# Mutating a minibinder against a PaaI family thioesterase

Target, a PaaI family thioesterase from the Asgard group: MDPKKLKEYAQRDNYFEFMGIQVLDIREGKAKVSLKFENKFMNFFNAGHGGAIYSLADSAFQLACNASADIEIAVALSTNLNHIKKVEVGERLVADAEVIASTRKTSITEINIKNEKEELVAVFRGVAYLKRKKEAA

Starting binder: QQISEEEFLALLAQLFEDNDDDDDFVLELIEIFSAGDYELFRRVFKEFVEENPEDFEDAIEMVEEILEMIEQMIEEQNAQ

The predicted pose of the binder on its target:
């Protein structure tokens, strides 16, 4: 999908609005999103909830793997999230996604999640199936 | 043996590597698989292969491998 159109769709996404996920940038094979980790996103141990970190990372993944004019739709085949550093209440996290490899039918996207100190909080990797736009016959 | 979902889905994508006309079908298969309805996956996949035999003449081993994997997943699901 054209990155400009994709940004318009993301701005109307009910889940992004519900979570408070902000779209910072979308361009060819890349996306950046952010989320402020308010108290409602804390787990039992007063650390940023893994589900909220996953939601932020997955949002970046979905945008990045769909951010190409020759792609009609990209859907997740598999995802993996590895936690590195505890998230404290009030921190703003940025998920920075980049498609690092692709074939005709699949792509691999790497997402680095960092705090305001530029410290790596988590790493996410996504594989997507690609439906490309057909050329005019 | 336990079969990785990642390996299964990668093989599925590889089977359709050269055929863009079937992308909507592959997306449907991914949705069925993600819902855990492995019996429906097998039925729908088998019917598609049987209806389009020329598309799979050179990929018989991959078709058979996908069918074997889905059969194992069905058996594991039914053993619970």
């Amino acid at each position: 999908m054209d990155p400009k159109k994709l940004k318009e769709y993301a701005q109307r996404d009910n889940y992004f609005e519900f979570m408070g996920i902000q779209v910072l940038d979308i361009r060819e094979g890349k996306a950046k999103v952010s989320l402020k980790f308010e108290n409602k996103f804390m787990n039992f141990f007063n650390a940023g909830h893994g589900g909220a970190i996953y939601s932020l990372a997955d949002s970046a993944f979905q945008l990045a793997c769909n951010a190409s004019a020759d792609i009609e739709i990209a859907v997740a085949l598999s995802t993996n999230l590895n936690h590195i550093k505890k998230v404290e209440v009030g921190e703003r996290l940025v998920a920075d996604a980049e498609v690092i490899a692709s074939t005709r039918k699949t792509s691999i996207t790497e997402i680095n999640i960092k705090n305001e100190k530029e410290e790596l909080v988590a790493v996410f990797r996504g594989v997507a199936y690609l439906k490309r736009k057909k050329e005019a016959a | 043996q336990q079969i990785s979902e990642e390996e299964f889905l990668a093989l599925l994508a590889q089977l359709f590597e050269d055929n863009d006309d079937d992308d909507d079908f592959v997306l449907e298969l991914i949705e069925i698989f993600s819902a855990g309805d492995y019996e429906l996956f097998r039925r729908v996949f088998k019917e598609f292969v049987e209806e389009n035999p020329e598309d799979f003449e050179d990929a018989i081993e991959m078709v058979e491998e996908i069918l074997e994997m889905i059969e194992q997943m069905i058996e594991e699901q039914n053993a619970q």

All structures and effects on binding here are computed predictions, not measurements.

1. Are the binder mutations A13Y, N19E and V26M predicted to improve binding? Result: No, it becomes far worse, and the starting design stays. In that design, A13 (helix 1) and V26 (helix 2) lie against target Y129, while loop residue N19 grazes target K105. Larger side chains may crowd Y129, but the mutant cannot be placed reliably enough to tell.

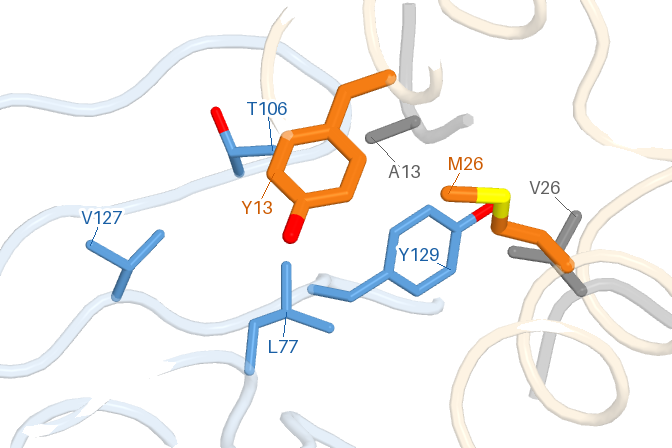
A13Y and V26M near target L77, T106, V127 and Y129, with old side chains gray, new ones orange and target residues blue. Here and below, any dashes link polar atoms that lie close in one sampled model; the text follows the consensus of the predictions, so the two can differ.

2. With E6V, L9M, N19R and L27F, is the binder expected to be less sticky? Result: Yes, less sticky, so the mutant is dropped. In helix 1, V6 nearly loses E6's contact with target S78, while M9 still meets target L77. R19 loses its light touch on target K105, possibly through charge repulsion. F27 in helix 2 adds target I73 to its neighbors, yet the set as a whole loses.

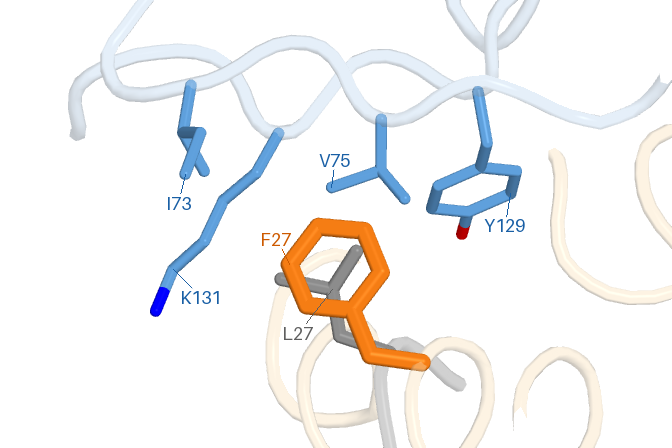
L27F with target I73, V75, Y129 and K131.

3. Do E6Y and D24Q leave predicted binding better or worse? Result: Far worse, with no dependable model of the complex, and neither is kept. E6 rests against target S78, and D24 in helix 2 forms a salt bridge with target K131. Neutral glutamine cannot preserve that charge pairing, which may contribute.

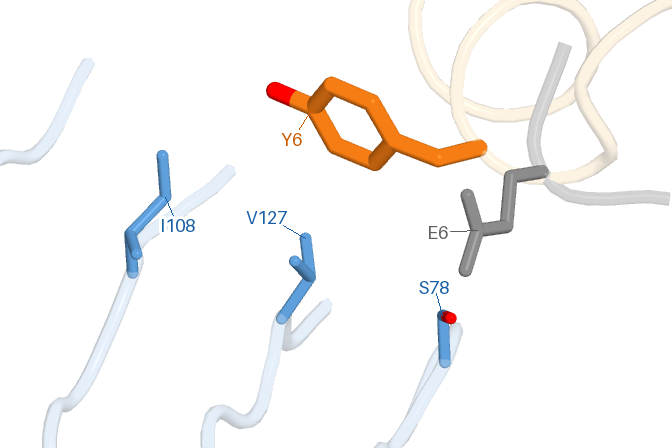
E6Y with target S78, I108 and V127.

4. Do Q2N and D55F make the modelled binding stronger? Result: Yes, binding goes up, and this becomes the best design so far. Neither position 2, in the opening loop, nor position 55, in helix 4, holds a contact with the target before or after. The contacts do not explain the gain.

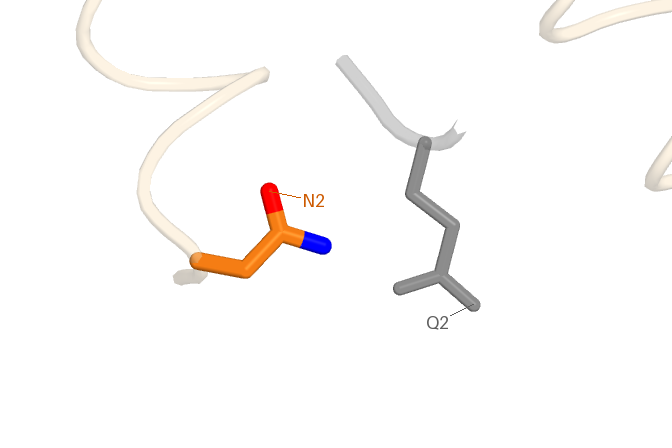
Q2N, with the old binder superimposed on the new pose and no target residue near enough to draw.

5. Do Q1V, D20R and D23N make the binder less sticky in the prediction? Result: Yes, far less, and they are discarded. Q1 sits clear of the target, but loop residue D20 forms salt bridges with target R104 and K105. D23 in helix 2 pairs with target K105 and hydrogen bonds to target Y129. The mutant's placement is uncertain, but removing acids and adding arginine probably suits this positive patch poorly.

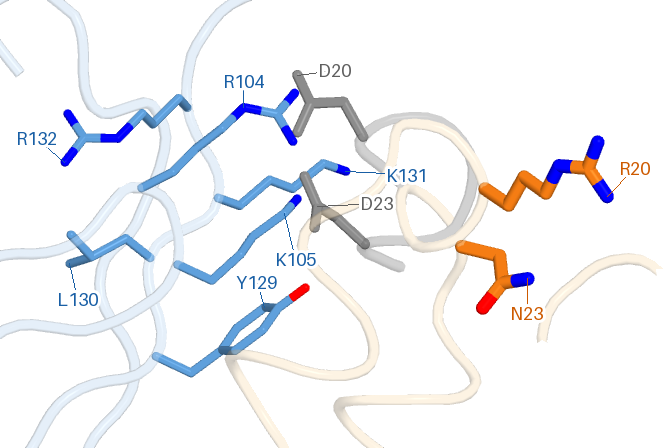
D23N and D20R with target R104, K105, Y129 and K131.

6. Is L27I expected to bind better or worse than the best design so far? Result: Neither; binding looks about equal, and leucine stays. Both side chains lie against target V75, Y129 and K131, suggesting that this spot accepts either shape of a medium-sized hydrophobic residue.

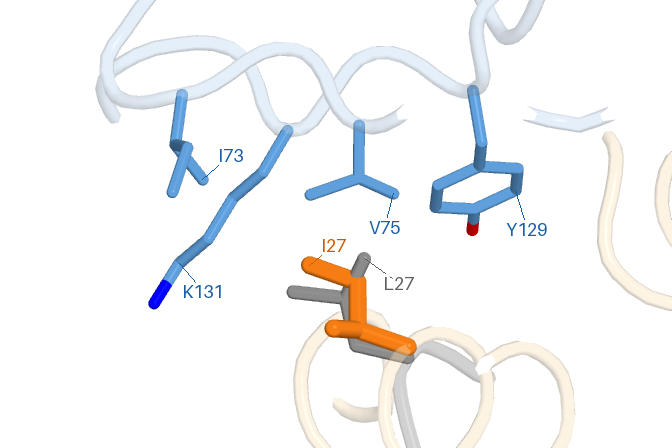
L27I with target I73, V75, Y129 and K131.

7. Does S34H improve predicted binding? Result: Yes, and the mutation is carried forward. S34 in helix 2 has no lasting contact, whereas histidine hydrogen bonds to the backbone of target A76 and leans against target L77. Its longer, polar side chain apparently reaches a strand that serine cannot.

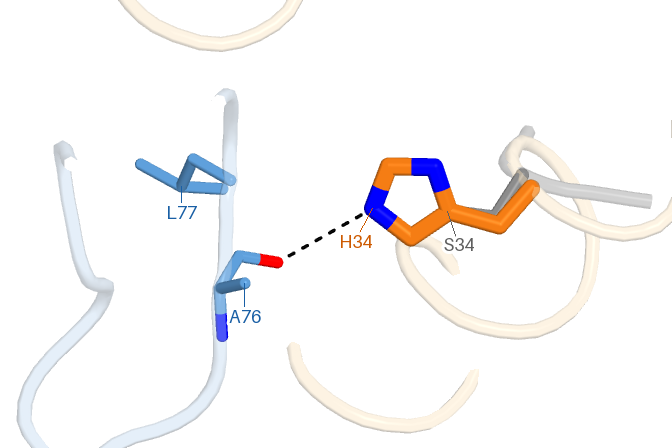
S34H with target A76 and L77.

8. With D18Y, L27I, F48H and E71N, is the modelled binder less sticky? Result: No, it becomes stickier, and all are kept. In the loop, Y18 settles against target R104, which D18 did not hold, and binder E17 now lies against it too. An aromatic ring beside arginine is often favorable, but no mutant isolates this one. I27 keeps leucine's neighbors, and positions 48 (helix 3) and 71 (helix 5) stay off the interface. The gain comes despite E6 leaving target S78 and N19 losing a backbone hydrogen bond to target K105.

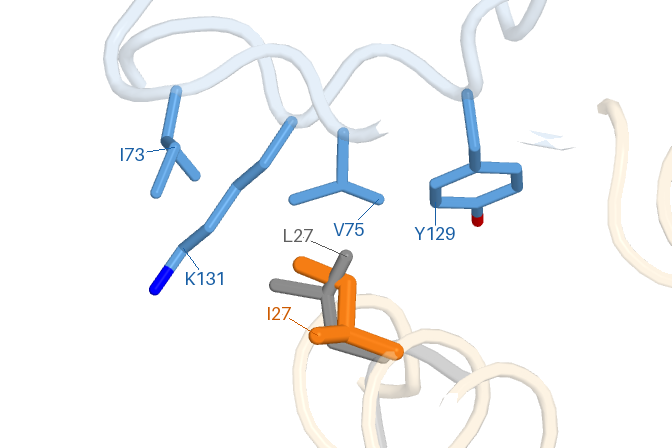
L27I among target I73, V75, Y129 and K131.

9. Is computed binding better or worse with E17Y, D24E, V26I and I30F? Result: Far worse, so the previous design stands. Loop residue E17 makes a backbone hydrogen bond to target R104. In helix 2, D24 pairs with target K131, V26 meets target Y129, and I30 meets both Y129 and target L77. Every replacement is larger, so crowding is plausible, though no trustworthy pose emerges.

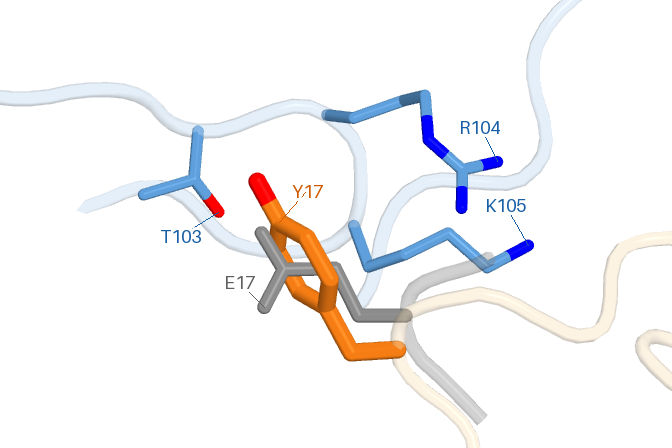
E17Y with target T103, R104 and K105.

10. Are D21E and R42K predicted to strengthen binding? Result: No, it stays about the same, and neither is adopted. E21 loses the salt bridge that loop residue D21 makes with target K134, which suggests that this pairing is dispensable. Position 42 in helix 3 remains out of contact.

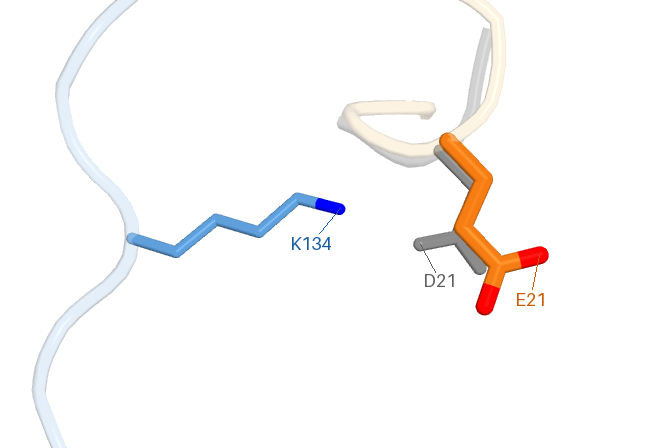
D21E with target K134.

11. With Y18K, V26T and H34Y, is the binder expected to lose stickiness? Result: Yes, a great deal, and the mutant is set aside. K18 gives up the contact with target R104, perhaps repelled by it, and binder E17 loses its hold there as well. T26 still meets target Y129, but with a more polar side chain. Y34 retains histidine's hydrogen bond to the backbone of target L77 and loses the one to target A76. Any of these could contribute.

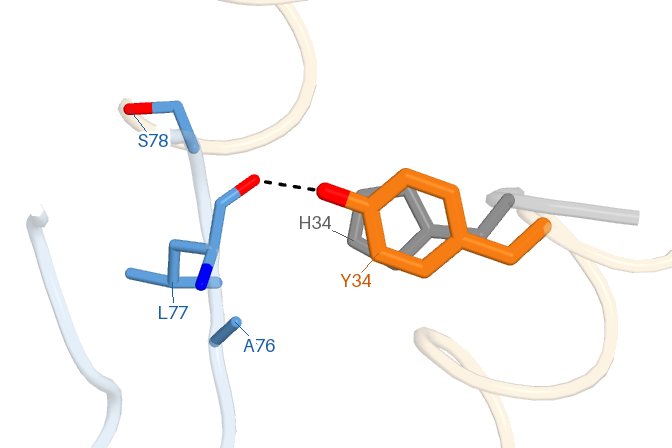
H34Y with target A76, L77 and S78.

12. Does E75A leave modelled binding better or worse? Result: Neither; it looks about equal, and glutamate stays. Binder position 75 in helix 5 is off the interface with either residue, consistent with its charge mattering little.

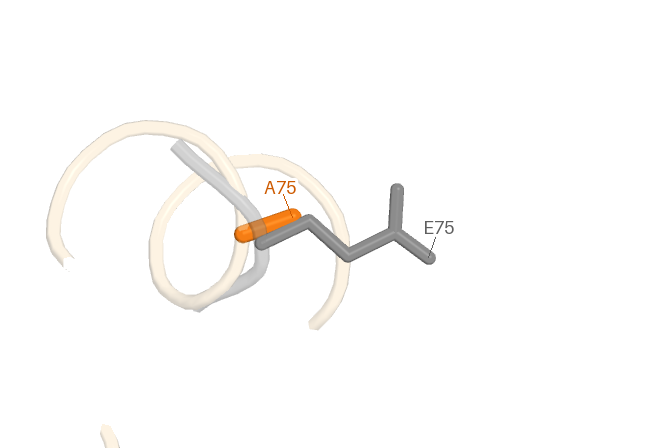
E75A, with no target residue close enough to show.

13. Do A13S, F16Y and E17R raise predicted binding? Result: No, it falls sharply, and none is kept. In helix 1, S13 still meets target Y129, while Y16 loses phenylalanine's faint contact with it. R17 only brushes target R104 and K105 and lacks E17's backbone hydrogen bond, and binder Y18 also leaves R104. Repulsion between positive charges may loosen the loop.

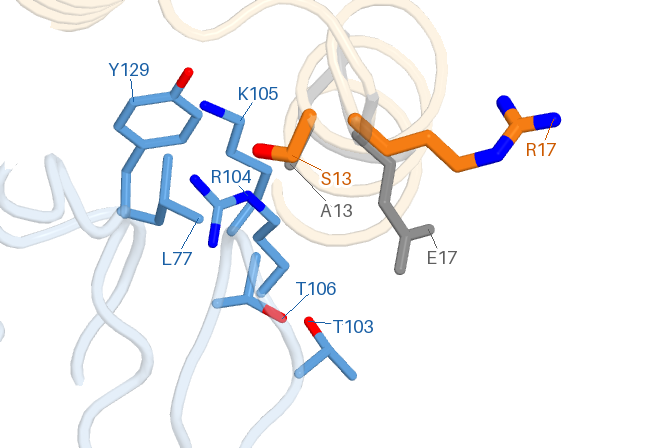
A13S and E17R with target L77, R104, K105 and Y129.

14. Do E54D and A59L make the computed binder less sticky? Result: Yes, much less, so both are dropped. Neither position 54 in helix 4 nor loop position 59 engages the target, before or after. Yet binder E17 loses its backbone hydrogen bond to target R104 and Y18 leaves that arginine, although E6 regains target S78. An indirect shift in the binder's shape may be responsible.

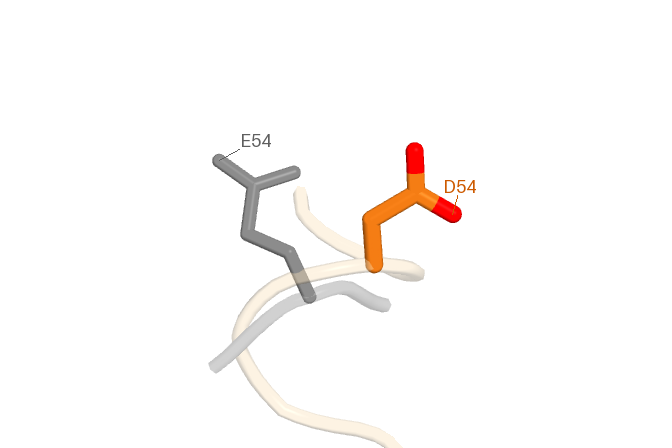
E54D, with no target residue within drawing range.

15. Is binding expected to be better or worse with E17L, D23F, D24Y and I27A? Result: Far worse, and the best design so far is unchanged. The mutations remove acids facing target R104, K105 and K131, and shrink the side chain covering target V75 and Y129. Both charge pairing and hydrophobic contact probably suffer, but the predicted arrangement is too uncertain to confirm it.

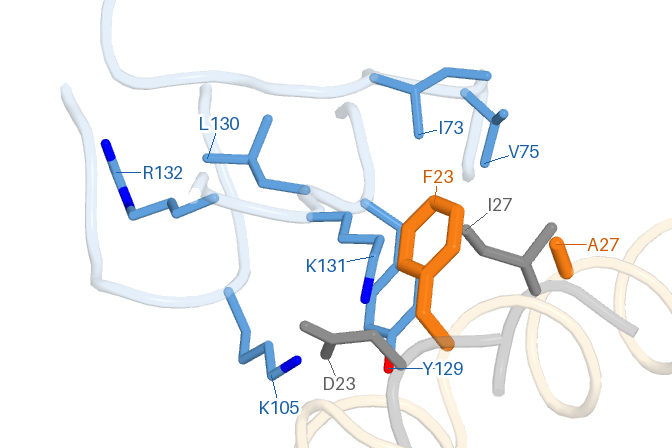
D23F and I27A with target V75, K105, Y129 and K131.

16. Do A10L, N19S and L40G improve modelled binding? Result: Yes, and they are carried forward. In helix 1, L10 reaches target T106, which alanine does not. S19 makes a backbone hydrogen bond to target K105, where N19 only grazes it, and position 40 in helix 3 stays out of contact. Binder E6 gains a hydrogen bond to target S78 and H34 lies against target L77, while Y18 leaves target R104 and H34 loses its bond to target A76. The added hydrophobic contact may help, but the credit cannot be divided.

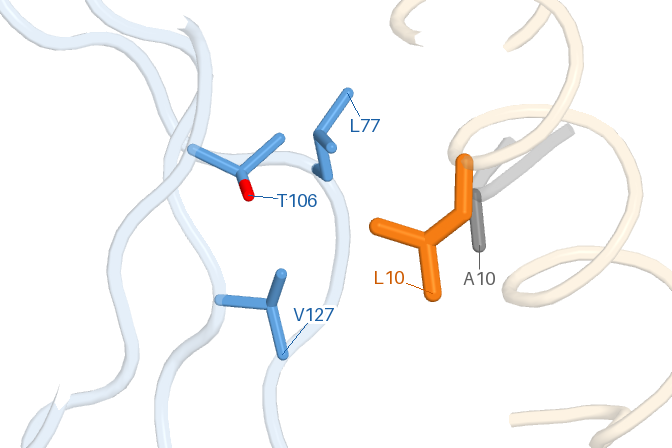
A10L with target L77, T106 and V127.

17. With L11A and E64A, is the binder predicted to be less sticky? Result: No, about equally sticky, and neither is retained. Positions 11 (helix 1) and 64 (helix 5) do not engage the target in either form, which fits the lack of change.

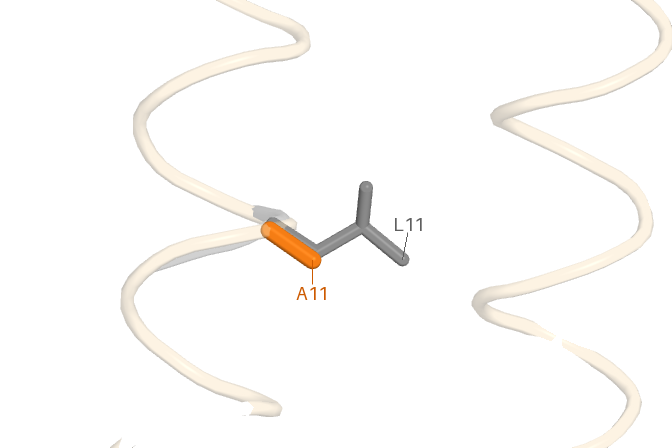
L11A, with no target residue near enough to appear.

The best design overall is mutant 16, which carries Q2N, A10L, D18Y, N19S, L27I, S34H, L40G, F48H, D55F and E71N. It is predicted to bind far better than the starting design, with a confidently modelled interface.

Final binder: QNISEEEFLLLLAQLFEYSDDDDDFVIELIEIFHAGDYEGFRRVFKEHVEENPEFFEDAIEMVEEILEMINQMIEEQNAQ

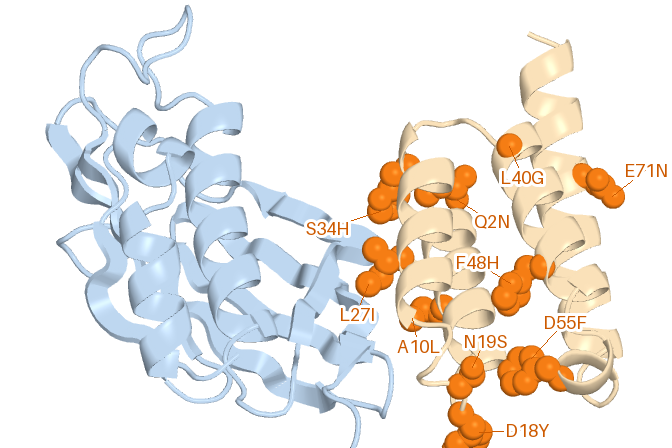
The whole final complex, with the target pale blue, the binder pale orange and side chains that differ from the start as orange spheres.

The predictions favor a binder that covers the target's exposed strands with hydrophobic side chains. Binder A13, V26, I27 and I30 surround target Y129, with I27 also on target V75, L9 and I30 on target L77, and L10 on target T106. Leucine and isoleucine serve about equally at 27. Polar residues border this patch: binder E6 bonds to target S78 and R125, and H34 to the backbone of target L77. Histidine at 34 is the only gain traced to a single mutation.

The predictions also favor acids facing the target's positive residues: binder D20 with R104 and K105, D23 with K105 and Y129, and D24 with K131. Binder E17 and S19 add backbone hydrogen bonds there, while D21's pairing with target K134 appears optional.

They disfavor positive residues at binder positions 17 to 20, loss of the acids at 20, 23 and 24, and extra bulk at 13, 26 and 30, although these changes appear only in combinations. Positions away from the interface also need checking, since mutations there can move predicted binding in either direction.